The surface our nanobody covers is a patch of helices and loops on an Fe(2+)-trafficking protein from a Chloroflexota bacterium. Every structure and binding change we'll discuss is a computer's prediction, and none has been observed experimentally.

Here is the target: MHWSRCGGGRDRGRAHAGGTITGTLEIVCRRCGQRKQAFASAPLPGKWGAIVREQTCPDCWREWVDEQTRVINHEHLQPSQPAHRAVLYERMAAFLKLER

And here is the starting nanobody, numbered straight along its chain: DVQLVESGGGSVQAGGSLRLSCAASGKTLSAAVVGWFRQAPGKEREGVAAGHLLFGFIYYADSVKGRFTVSLDNAENTVYLQMNSLKPEDTALYYCAASDDDVDRLLDPSEYDYWGQGTQVTVSS

A model of the two together, with the target as the first chain:
Amino acid sequence: MHWSRCGGGRDRGRAHAGGTITGTLEIVCRRCGQRKQAFASAPLPGKWGAIVREQTCPDCWREWVDEQTRVINHEHLQPSQPAHRAVLYERMAAFLKLER
Amino acid sequence: DVQLVESGGGSVQAGGSLRLSCAASGKTLSAAVVGWFRQAPGKEREGVAAGHLLFGFIYYADSVKGRFTVSLDNAENTVYLQMNSLKPEDTALYYCAASDDDVDRLLDPSEYDYWGQGTQVTVSS
Repeated sequence: MHWSRCGGGRDRGRAHAGGTITGTLEIVCRRCGQRKQAFASAPLPGKWGAIVREQTCPDCWREWVDEQTRVINHEHLQPSQPAHRAVLYERMAAFLKLER
Repeated sequence: DVQLVESGGGSVQAGGSLRLSCAASGKTLSAAVVGWFRQAPGKEREGVAAGHLLFGFIYYADSVKGRFTVSLDNAENTVYLQMNSLKPEDTALYYCAASDDDVDRLLDPSEYDYWGQGTQVTVSS
């Protein structure tokens, strides 16, 4: 294997300690700190989707989906507006401890 | 590859209801921007309802607001358009569409990457 080399290297969906049975990569989730199986495909579109796929486990993503509702209600956001979606993405990044 | 298949069209009297379905393969609709569009003969394709389904918020065209509702069955990877209080001007070929990226103008057909073949809705007076 090689991989990028990787073990090292920040792998793009390749093997790592613990291996993958289904061809899915494991990651260390930035929010919970645990080694978890990564999403097989991004859970939202665009570049934020790529970031979340690499850094967030499905359980923590589910917690963000619940928190998103609270954020929308408390900050009176209208997700149809691009500027308000940008606020949601920043809240998402903070909640999931994402690094860009 | 991504496929979108619409169904549920048909003929109905004015004031009636129909429910359209859009079943997807190759793309998870809850992770996409999804829209319903329609095209009447001789007219430009226009947005009916669209949104980022994860947010649970759908933006509706003024002409359908309060009469049409979008919902998602995530387990079946299928989005629905419930159409109530139908009017003759709702007669059109209805399309489901999805985008790989976030979308600034939700009802603009040029922002969508994947399209179904359409299902015909005919509303008679």

The target's helices present W61, Q68, P82, R85, L88 and Y89, and its loops add P43, P79 and S80. At the outset, the binder's CDR1 loop touches P43, CDR2 stretches from W61 to S80, and CDR3 gathers around R85. Each step changes the baseline, meaning the best design so far.

## Step 1: Position 57

F57->I is predicted to weaken binding. In CDR2, the binder's F57 rests against the target's P79 and S80, and with isoleucine the model cannot place the binder reliably. A flat aromatic ring often sits well against proline, and a branched chain may be a poor substitute. We keep F57.

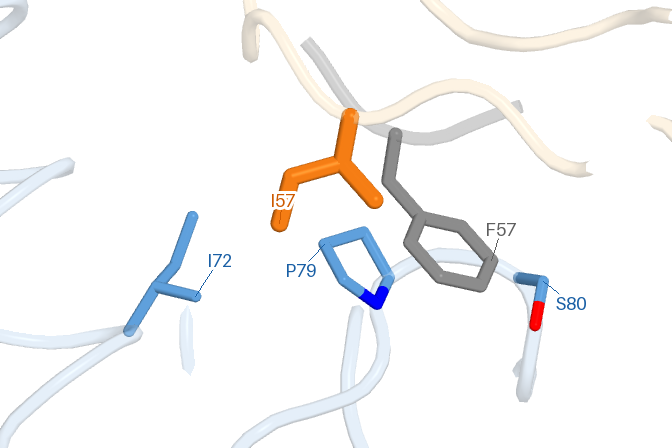
F57->I near target I72, P79 and S80, with the old side chain gray, the new one orange and target residues blue. Dashes in these pictures mark polar contacts in a single prediction; the description keeps to bonds found in a majority of the models.

## Step 2: Positions 32 and 54

If A32->F + L54->I is tested, we expect it to come out ahead of the baseline. Position 32, in CDR1, has no consistent target contact either way. Position 54, in CDR2, trades the target's W61 for L44 while keeping its backbone hydrogen bond to Q68.

The binder shifts, and its A31 leaves P43, but its H52 gains a hydrogen bond and its D104 a salt bridge, both to target R85. Those bonds may explain the gain, though we can't divide the credit between the changes. Both go forward.

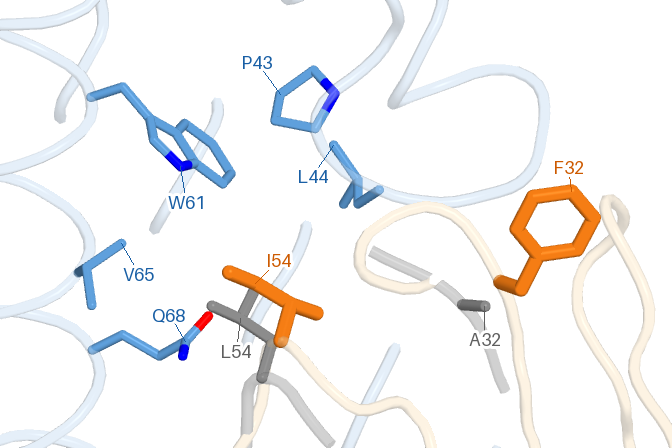
A32->F + L54->I, with target P43, L44, W61, V65 and Q68.

## Step 3: Positions 59 and 102

Following Y59->T + D102->L, the modelled complex is much less stable. The binder's Y59 lies against target S80, while D102, in CDR3, forms a salt bridge with R85 and a hydrogen bond with Y89. Leucine can make neither bond, and threonine has less reach than tyrosine. Either loss could matter, and no trustworthy pose emerges. The baseline stays.

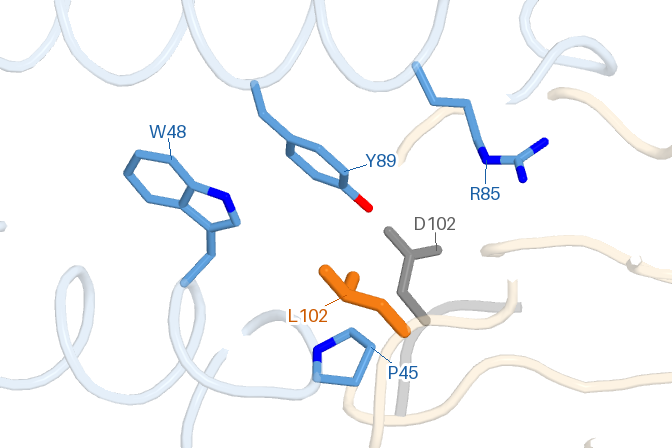
D102->L beside target P45, W48, R85 and Y89.

## Step 4: Positions 26 and 102

G26->D + D102->S sharply weakens predicted binding. The binder's G26, in CDR1, has no regular partner on the target, whereas D102 holds R85 and Y89. Serine is polar, but it is short and uncharged, so it cannot replace the salt bridge. That is a plausible cause, although the placement is uncertain and D26 may contribute. We drop both.

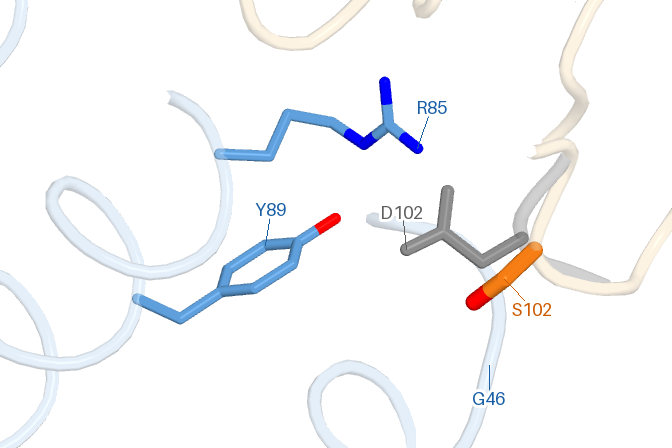
D102->S laid onto the earlier pose, near target G46, R85 and Y89.

## Step 5: Positions 54 and 57

Put to the test, I54->P + F57->L should fall behind the baseline. The binder's I54 touches target L44 and bonds to Q68 through its backbone, while F57 covers Q78, P79 and S80. Proline restricts the backbone and lacks an amide hydrogen, and leucine again removes the ring at 57. Either could explain why the model finds no convincing arrangement. Neither is kept.

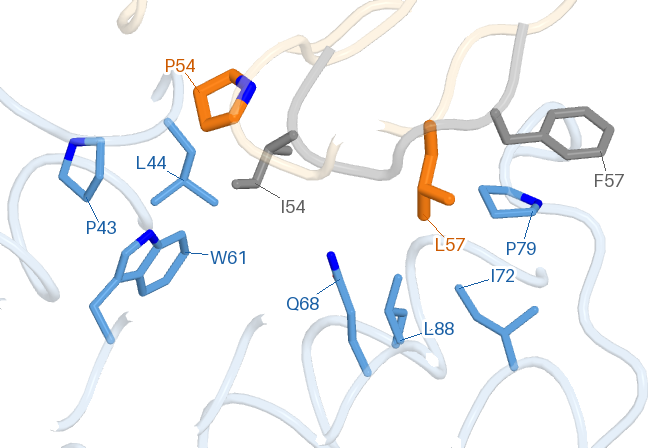
I54->P + F57->L, with target L44, W61, Q68 and P79 among the residues drawn.

## Step 6: Positions 28 and 55

After T28->N + F55->G, the complex is predicted to be about equally stable. That is surprising, because the binder's F55 nestles among the target's Q68, P79, R85, L88 and Y89, and glycine offers only a backbone hydrogen bond to Q68.

The binder moves, however. In CDR1, position 28 goes from brushing target T20 to resting on S41, and S30 bonds to the backbone of A42. These gains may offset the missing ring, along with the lost contacts of binder H52 with R85 and binder D100 with G46. With no clear advantage, the baseline stands.

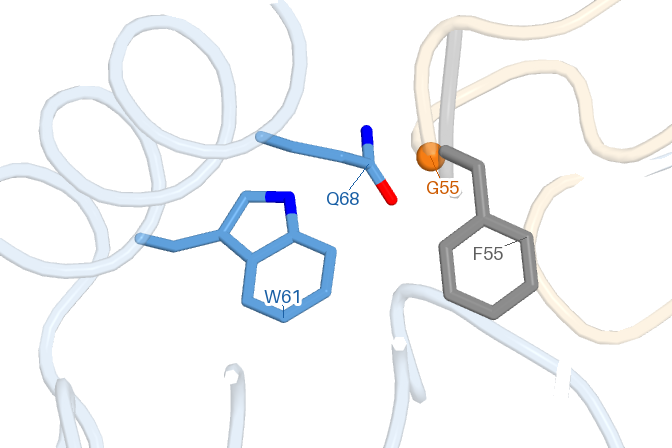
F55->G near target W61 and Q68, with the old binder laid onto the new pose.

## Step 7: Positions 52 and 54

H52->D + I54->F greatly weakens binding in the model. The binder's H52, in CDR2, leans on target R85 and hydrogen-bonds to it, and I54 meets L44 and Q68. You might expect aspartate to suit an arginine, but the variant has no dependable pose. Perhaps the charge is badly positioned, or the larger ring crowds its neighbors. We discard the pair.

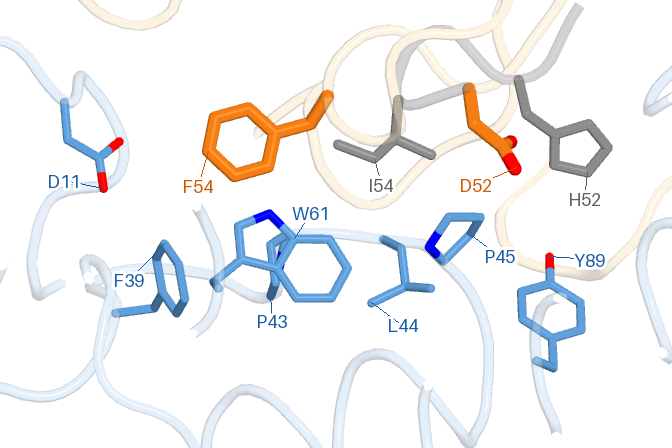
H52->D + I54->F, with target P43, L44, P45, W61 and Y89 among the residues shown.

## Step 8: Positions 102 and 106

If we test D102->S + L106->M, it should land far behind the baseline. Methionine is a fairly mild replacement for the binder's L106, which touches target S80 from CDR3. Serine again removes the charge facing R85, and again the binder's position is unresolved. Suspicion falls on losing D102, though that change has not been made alone. The baseline holds.

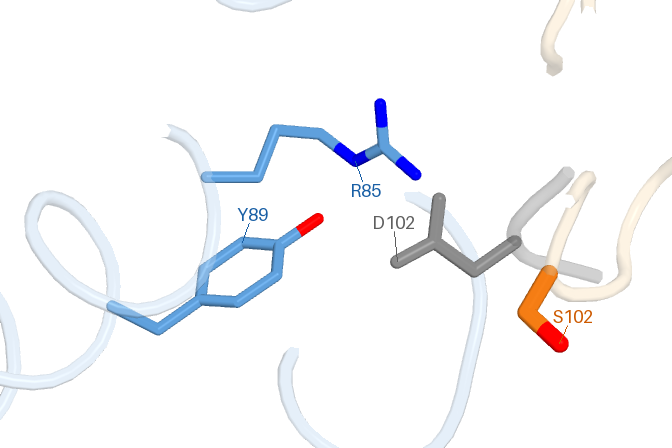
D102->S beside target R85 and Y89, with the variant laid onto the earlier pose.

## Step 9: Position 26

Following G26->F, the computed complex is much more stable. Neither glycine nor phenylalanine makes a lasting target contact here. The gains appear further along CDR1, where S30 bonds to the backbone of target P43 and A31 settles against L44. Replacing a flexible glycine may favor a loop shape that fits this edge of the target, so the benefit looks indirect. F26 joins the baseline.

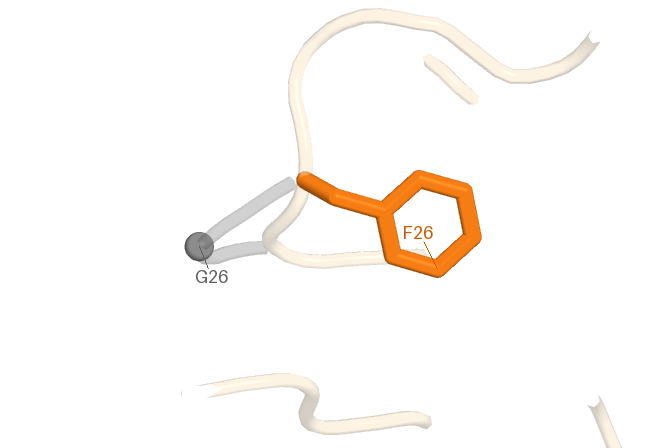
G26->F with the old binder laid onto the new pose, and no target residue near enough to draw.

## Step 10: Position 56

G56->R strongly weakens predicted binding. This CDR2 glycine has no stable target contact, and arginine only grazes V65. The binder's V33 and I54 pick up target P45 and L44, but S30 and A31 lose the contacts they just gained. That exchange seems costly in this setting, so G56 stays.

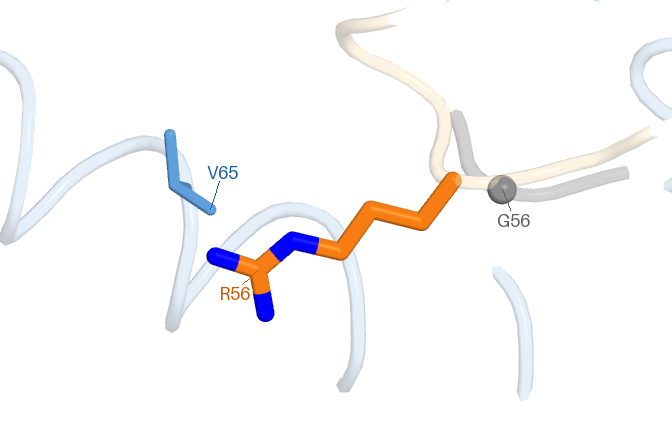
G56->R next to target V65.

## Step 11: Position 31

In a test, A31->I should trail the baseline by a wide margin. The binder's alanine fits against target L44, whereas isoleucine only skims P45. The pose shifts, and although I54 reaches L44, the binder loses the bonds from S30 to P43 and from D100 to G46. The larger side chain probably holds the binder away from this target loop. We keep A31.

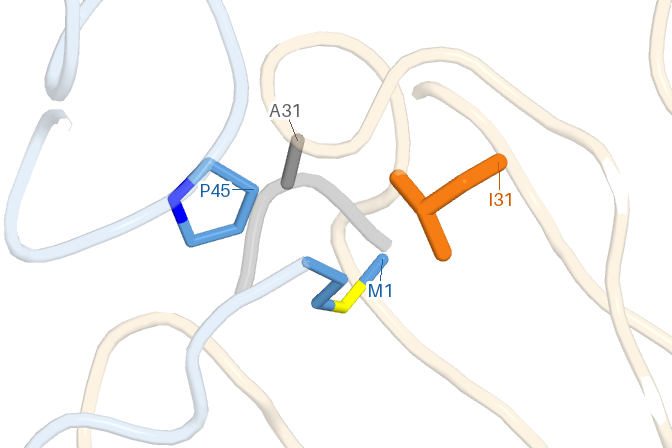
A31->I near target M1 and P45, with the old binder laid onto the new pose.

## Step 12: Positions 30 and 33

With S30->R + V33->G, the modelled complex is far less stable. Serine's bond to the target's P43 backbone gives way to glancing arginine contacts with P45 and G46, and position 33 loses its light touch on P45.

The binder repositions and finds new contacts, including a salt bridge from its D101 to target K47. But A31 leaves L44, and both I54 and F55 let go of Q68. The new contacts apparently don't make up for the old, and we keep neither change.

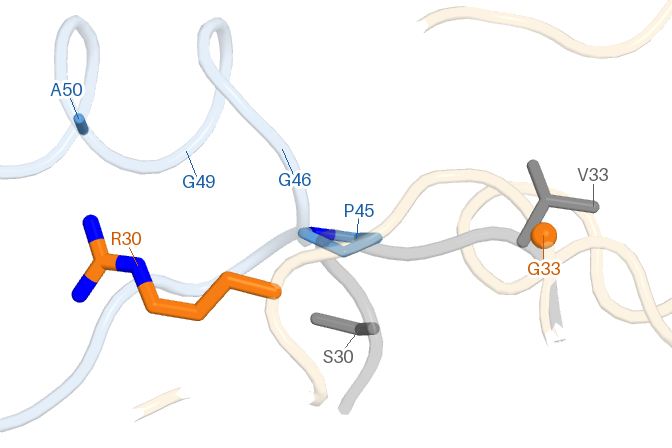
S30->R + V33->G near target P45, G46, G49 and A50, with the old binder laid onto the new pose.

## Step 13: Positions 55 and 59

F55->V + Y59->L is predicted to weaken binding substantially. Leucine at 59 still reaches target S80. Valine at 55 touches L44 and bonds to Q68 through its backbone, but gives up P79, R85, L88 and Y89. CDR1 rearranges toward S41 and A42, and binder H52 trades its R85 bond for contact with P45.

The lost ring is a tempting explanation, but glycine was tolerated here alongside N28, so the accompanying changes may matter too. The baseline is unchanged.

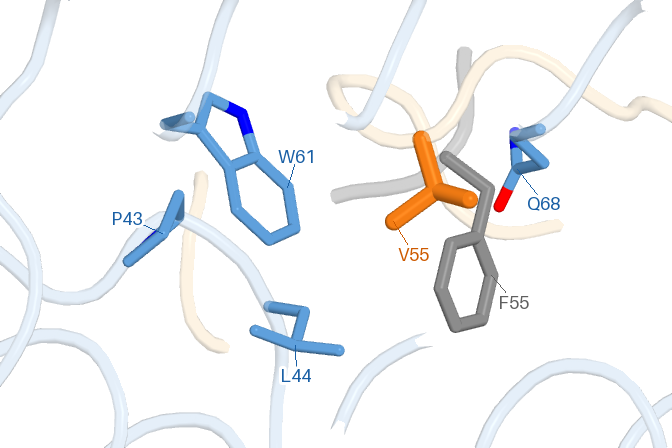
F55->V near target P43, L44, W61 and Q68, with the old binder laid onto the new pose.

## Step 14: Positions 31 and 102

If A31->G + D102->I is tested, we expect it to finish well behind the baseline. Glycine removes the methyl group that meets target L44, and isoleucine offers nothing polar to R85 or Y89. The model settles on no credible pose. This fits the other losses of D102, although G31 may share responsibility. We leave both out.

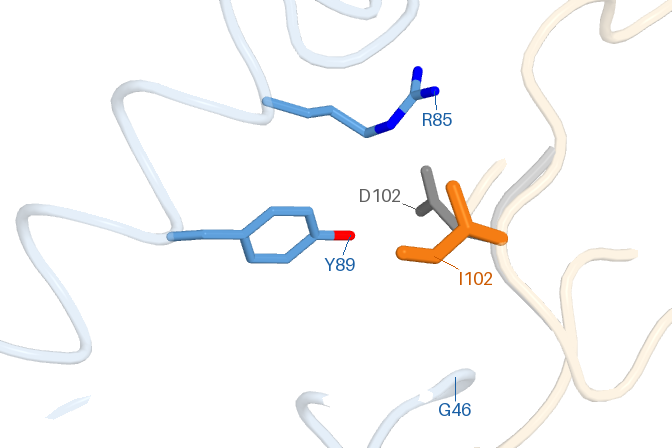
D102->I laid onto the earlier pose, beside target G46, R85 and Y89.

## Step 15: Position 100

Following D100->W, the predicted complex is much less stable. The binder's D100, in CDR3, makes a backbone-to-backbone hydrogen bond with target G46. Tryptophan could in principle make that bond too, yet the binder's placement becomes doubtful. The bulky ring may prevent a close approach, or aspartate may help shape CDR3. D100 stays.

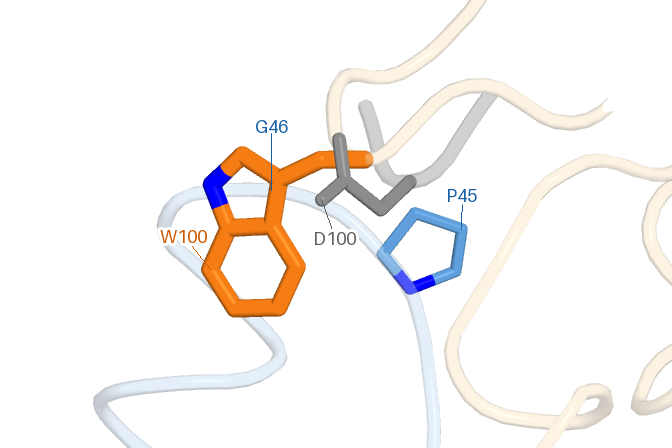
D100->W beside target P45 and G46.

## Step 16: Positions 52 and 56

H52->L + G56->R strengthens predicted binding. Position 52 gives up its hydrogen bond and contact with target R85 to lie against P45, a natural nonpolar partner for leucine. R56 only brushes M1 and V65.

As the pose shifts, binder T28 meets S41, and S30 rests against P43 while moving its hydrogen bond to the A42 backbone. The binder's A31 leaves L44, and its D104 leaves P82. Remember that R56 alone did much worse on this same baseline. Adding L52 therefore reverses the outcome, though we don't know how L52 would fare alone. Both go forward.

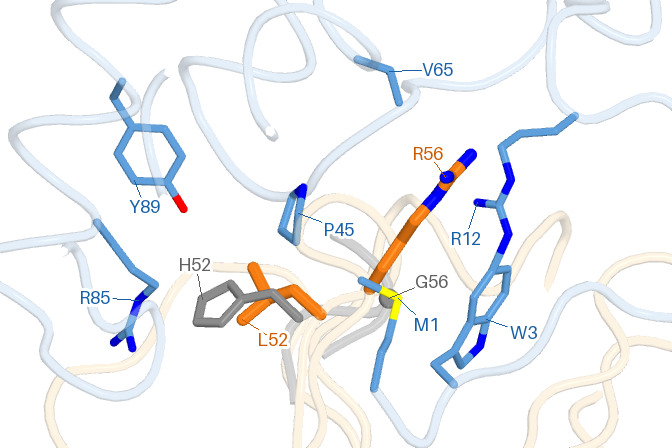
H52->L + G56->R, with target M1, P45, V65, R85 and Y89 among the residues drawn and the old binder laid onto the new pose.

## Step 17: Position 55

Once tested, F55->Y should sit far behind the baseline. Tyrosine keeps the contacts with target Q68, P79 and L88 but loses R85 and Y89. The binder shifts, and its I54 loses the backbone bond to Q68. The added hydroxyl probably doesn't fit where phenylalanine sits, which would explain why enlarging the ring can cost more than removing it. We keep F55.

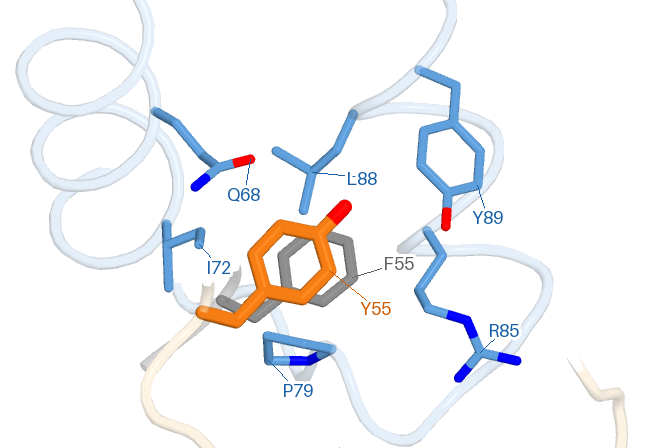
F55->Y among target Q68, I72, P79, R85, L88 and Y89.

## Step 18: Positions 55 and 100

After F55->K + D100->V, the computed complex is far less stable. Lysine brings a positive charge to a largely nonpolar spot next to target R85, and valine puts a branched side chain where the binder's backbone meets G46. Either could be disruptive, and there is no reliable pose to tell us which. We keep neither.

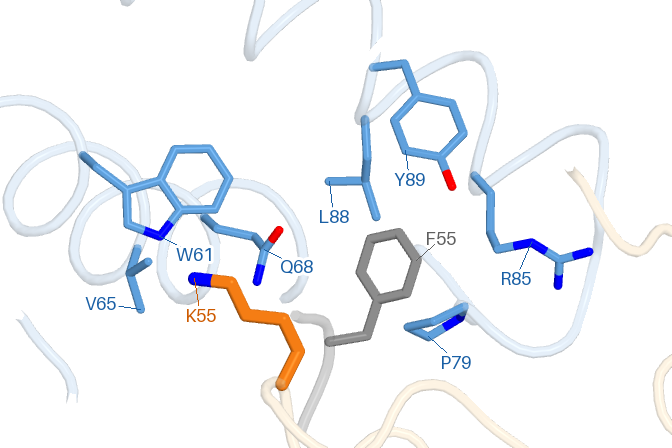
F55->K laid onto the earlier pose, with target Q68, P79, R85, L88 and Y89 among the residues shown.

## What this target wants

The best design comes from step 16 and carries G26->F + A32->F + H52->L + L54->I + G56->R. It is predicted to bind far better than the start, with moderate confidence in the modelled interface.

Its sequence is: DVQLVESGGGSVQAGGSLRLSCAASFKTLSAFVVGWFRQAPGKEREGVAAGLLIFRFIYYADSVKGRFTVSLDNAENTVYLQMNSLKPEDTALYYCAASDDDVDRLLDPSEYDYWGQGTQVTVSS

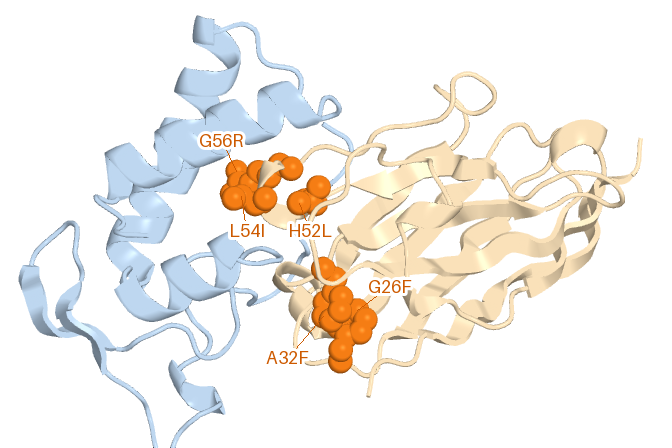
The whole final complex, with the target pale blue, the binder pale orange and side chains that differ from the start as orange spheres.

The predictions favor a binder that meets the target's R85 and Y89 with aspartate at 102, supported by backbone bonds from V103 and D104 to R85. Every variant lacking D102 falls far behind, though each carries a second change.

In CDR2, they favor phenylalanine at 55 against Q68, P79, R85, L88 and Y89, and another at 57 against P79 and S80, with binder Y59 and L106 also covering S80. Isoleucine at 54 meets L44 and W61 and bonds to Q68 through its backbone. Leucine at 52 suits P45, and arginine at 56 is favored only in its company.

Along the target loop from S41 to G46, the predictions favor modest side chains, namely the binder's T28, S30, A31 and D100, with F26 apparently helping from outside the interface. They argue against added bulk at 31 or 100, tyrosine at 55, a smaller aliphatic side chain at 57, and giving up the negative charge that faces R85.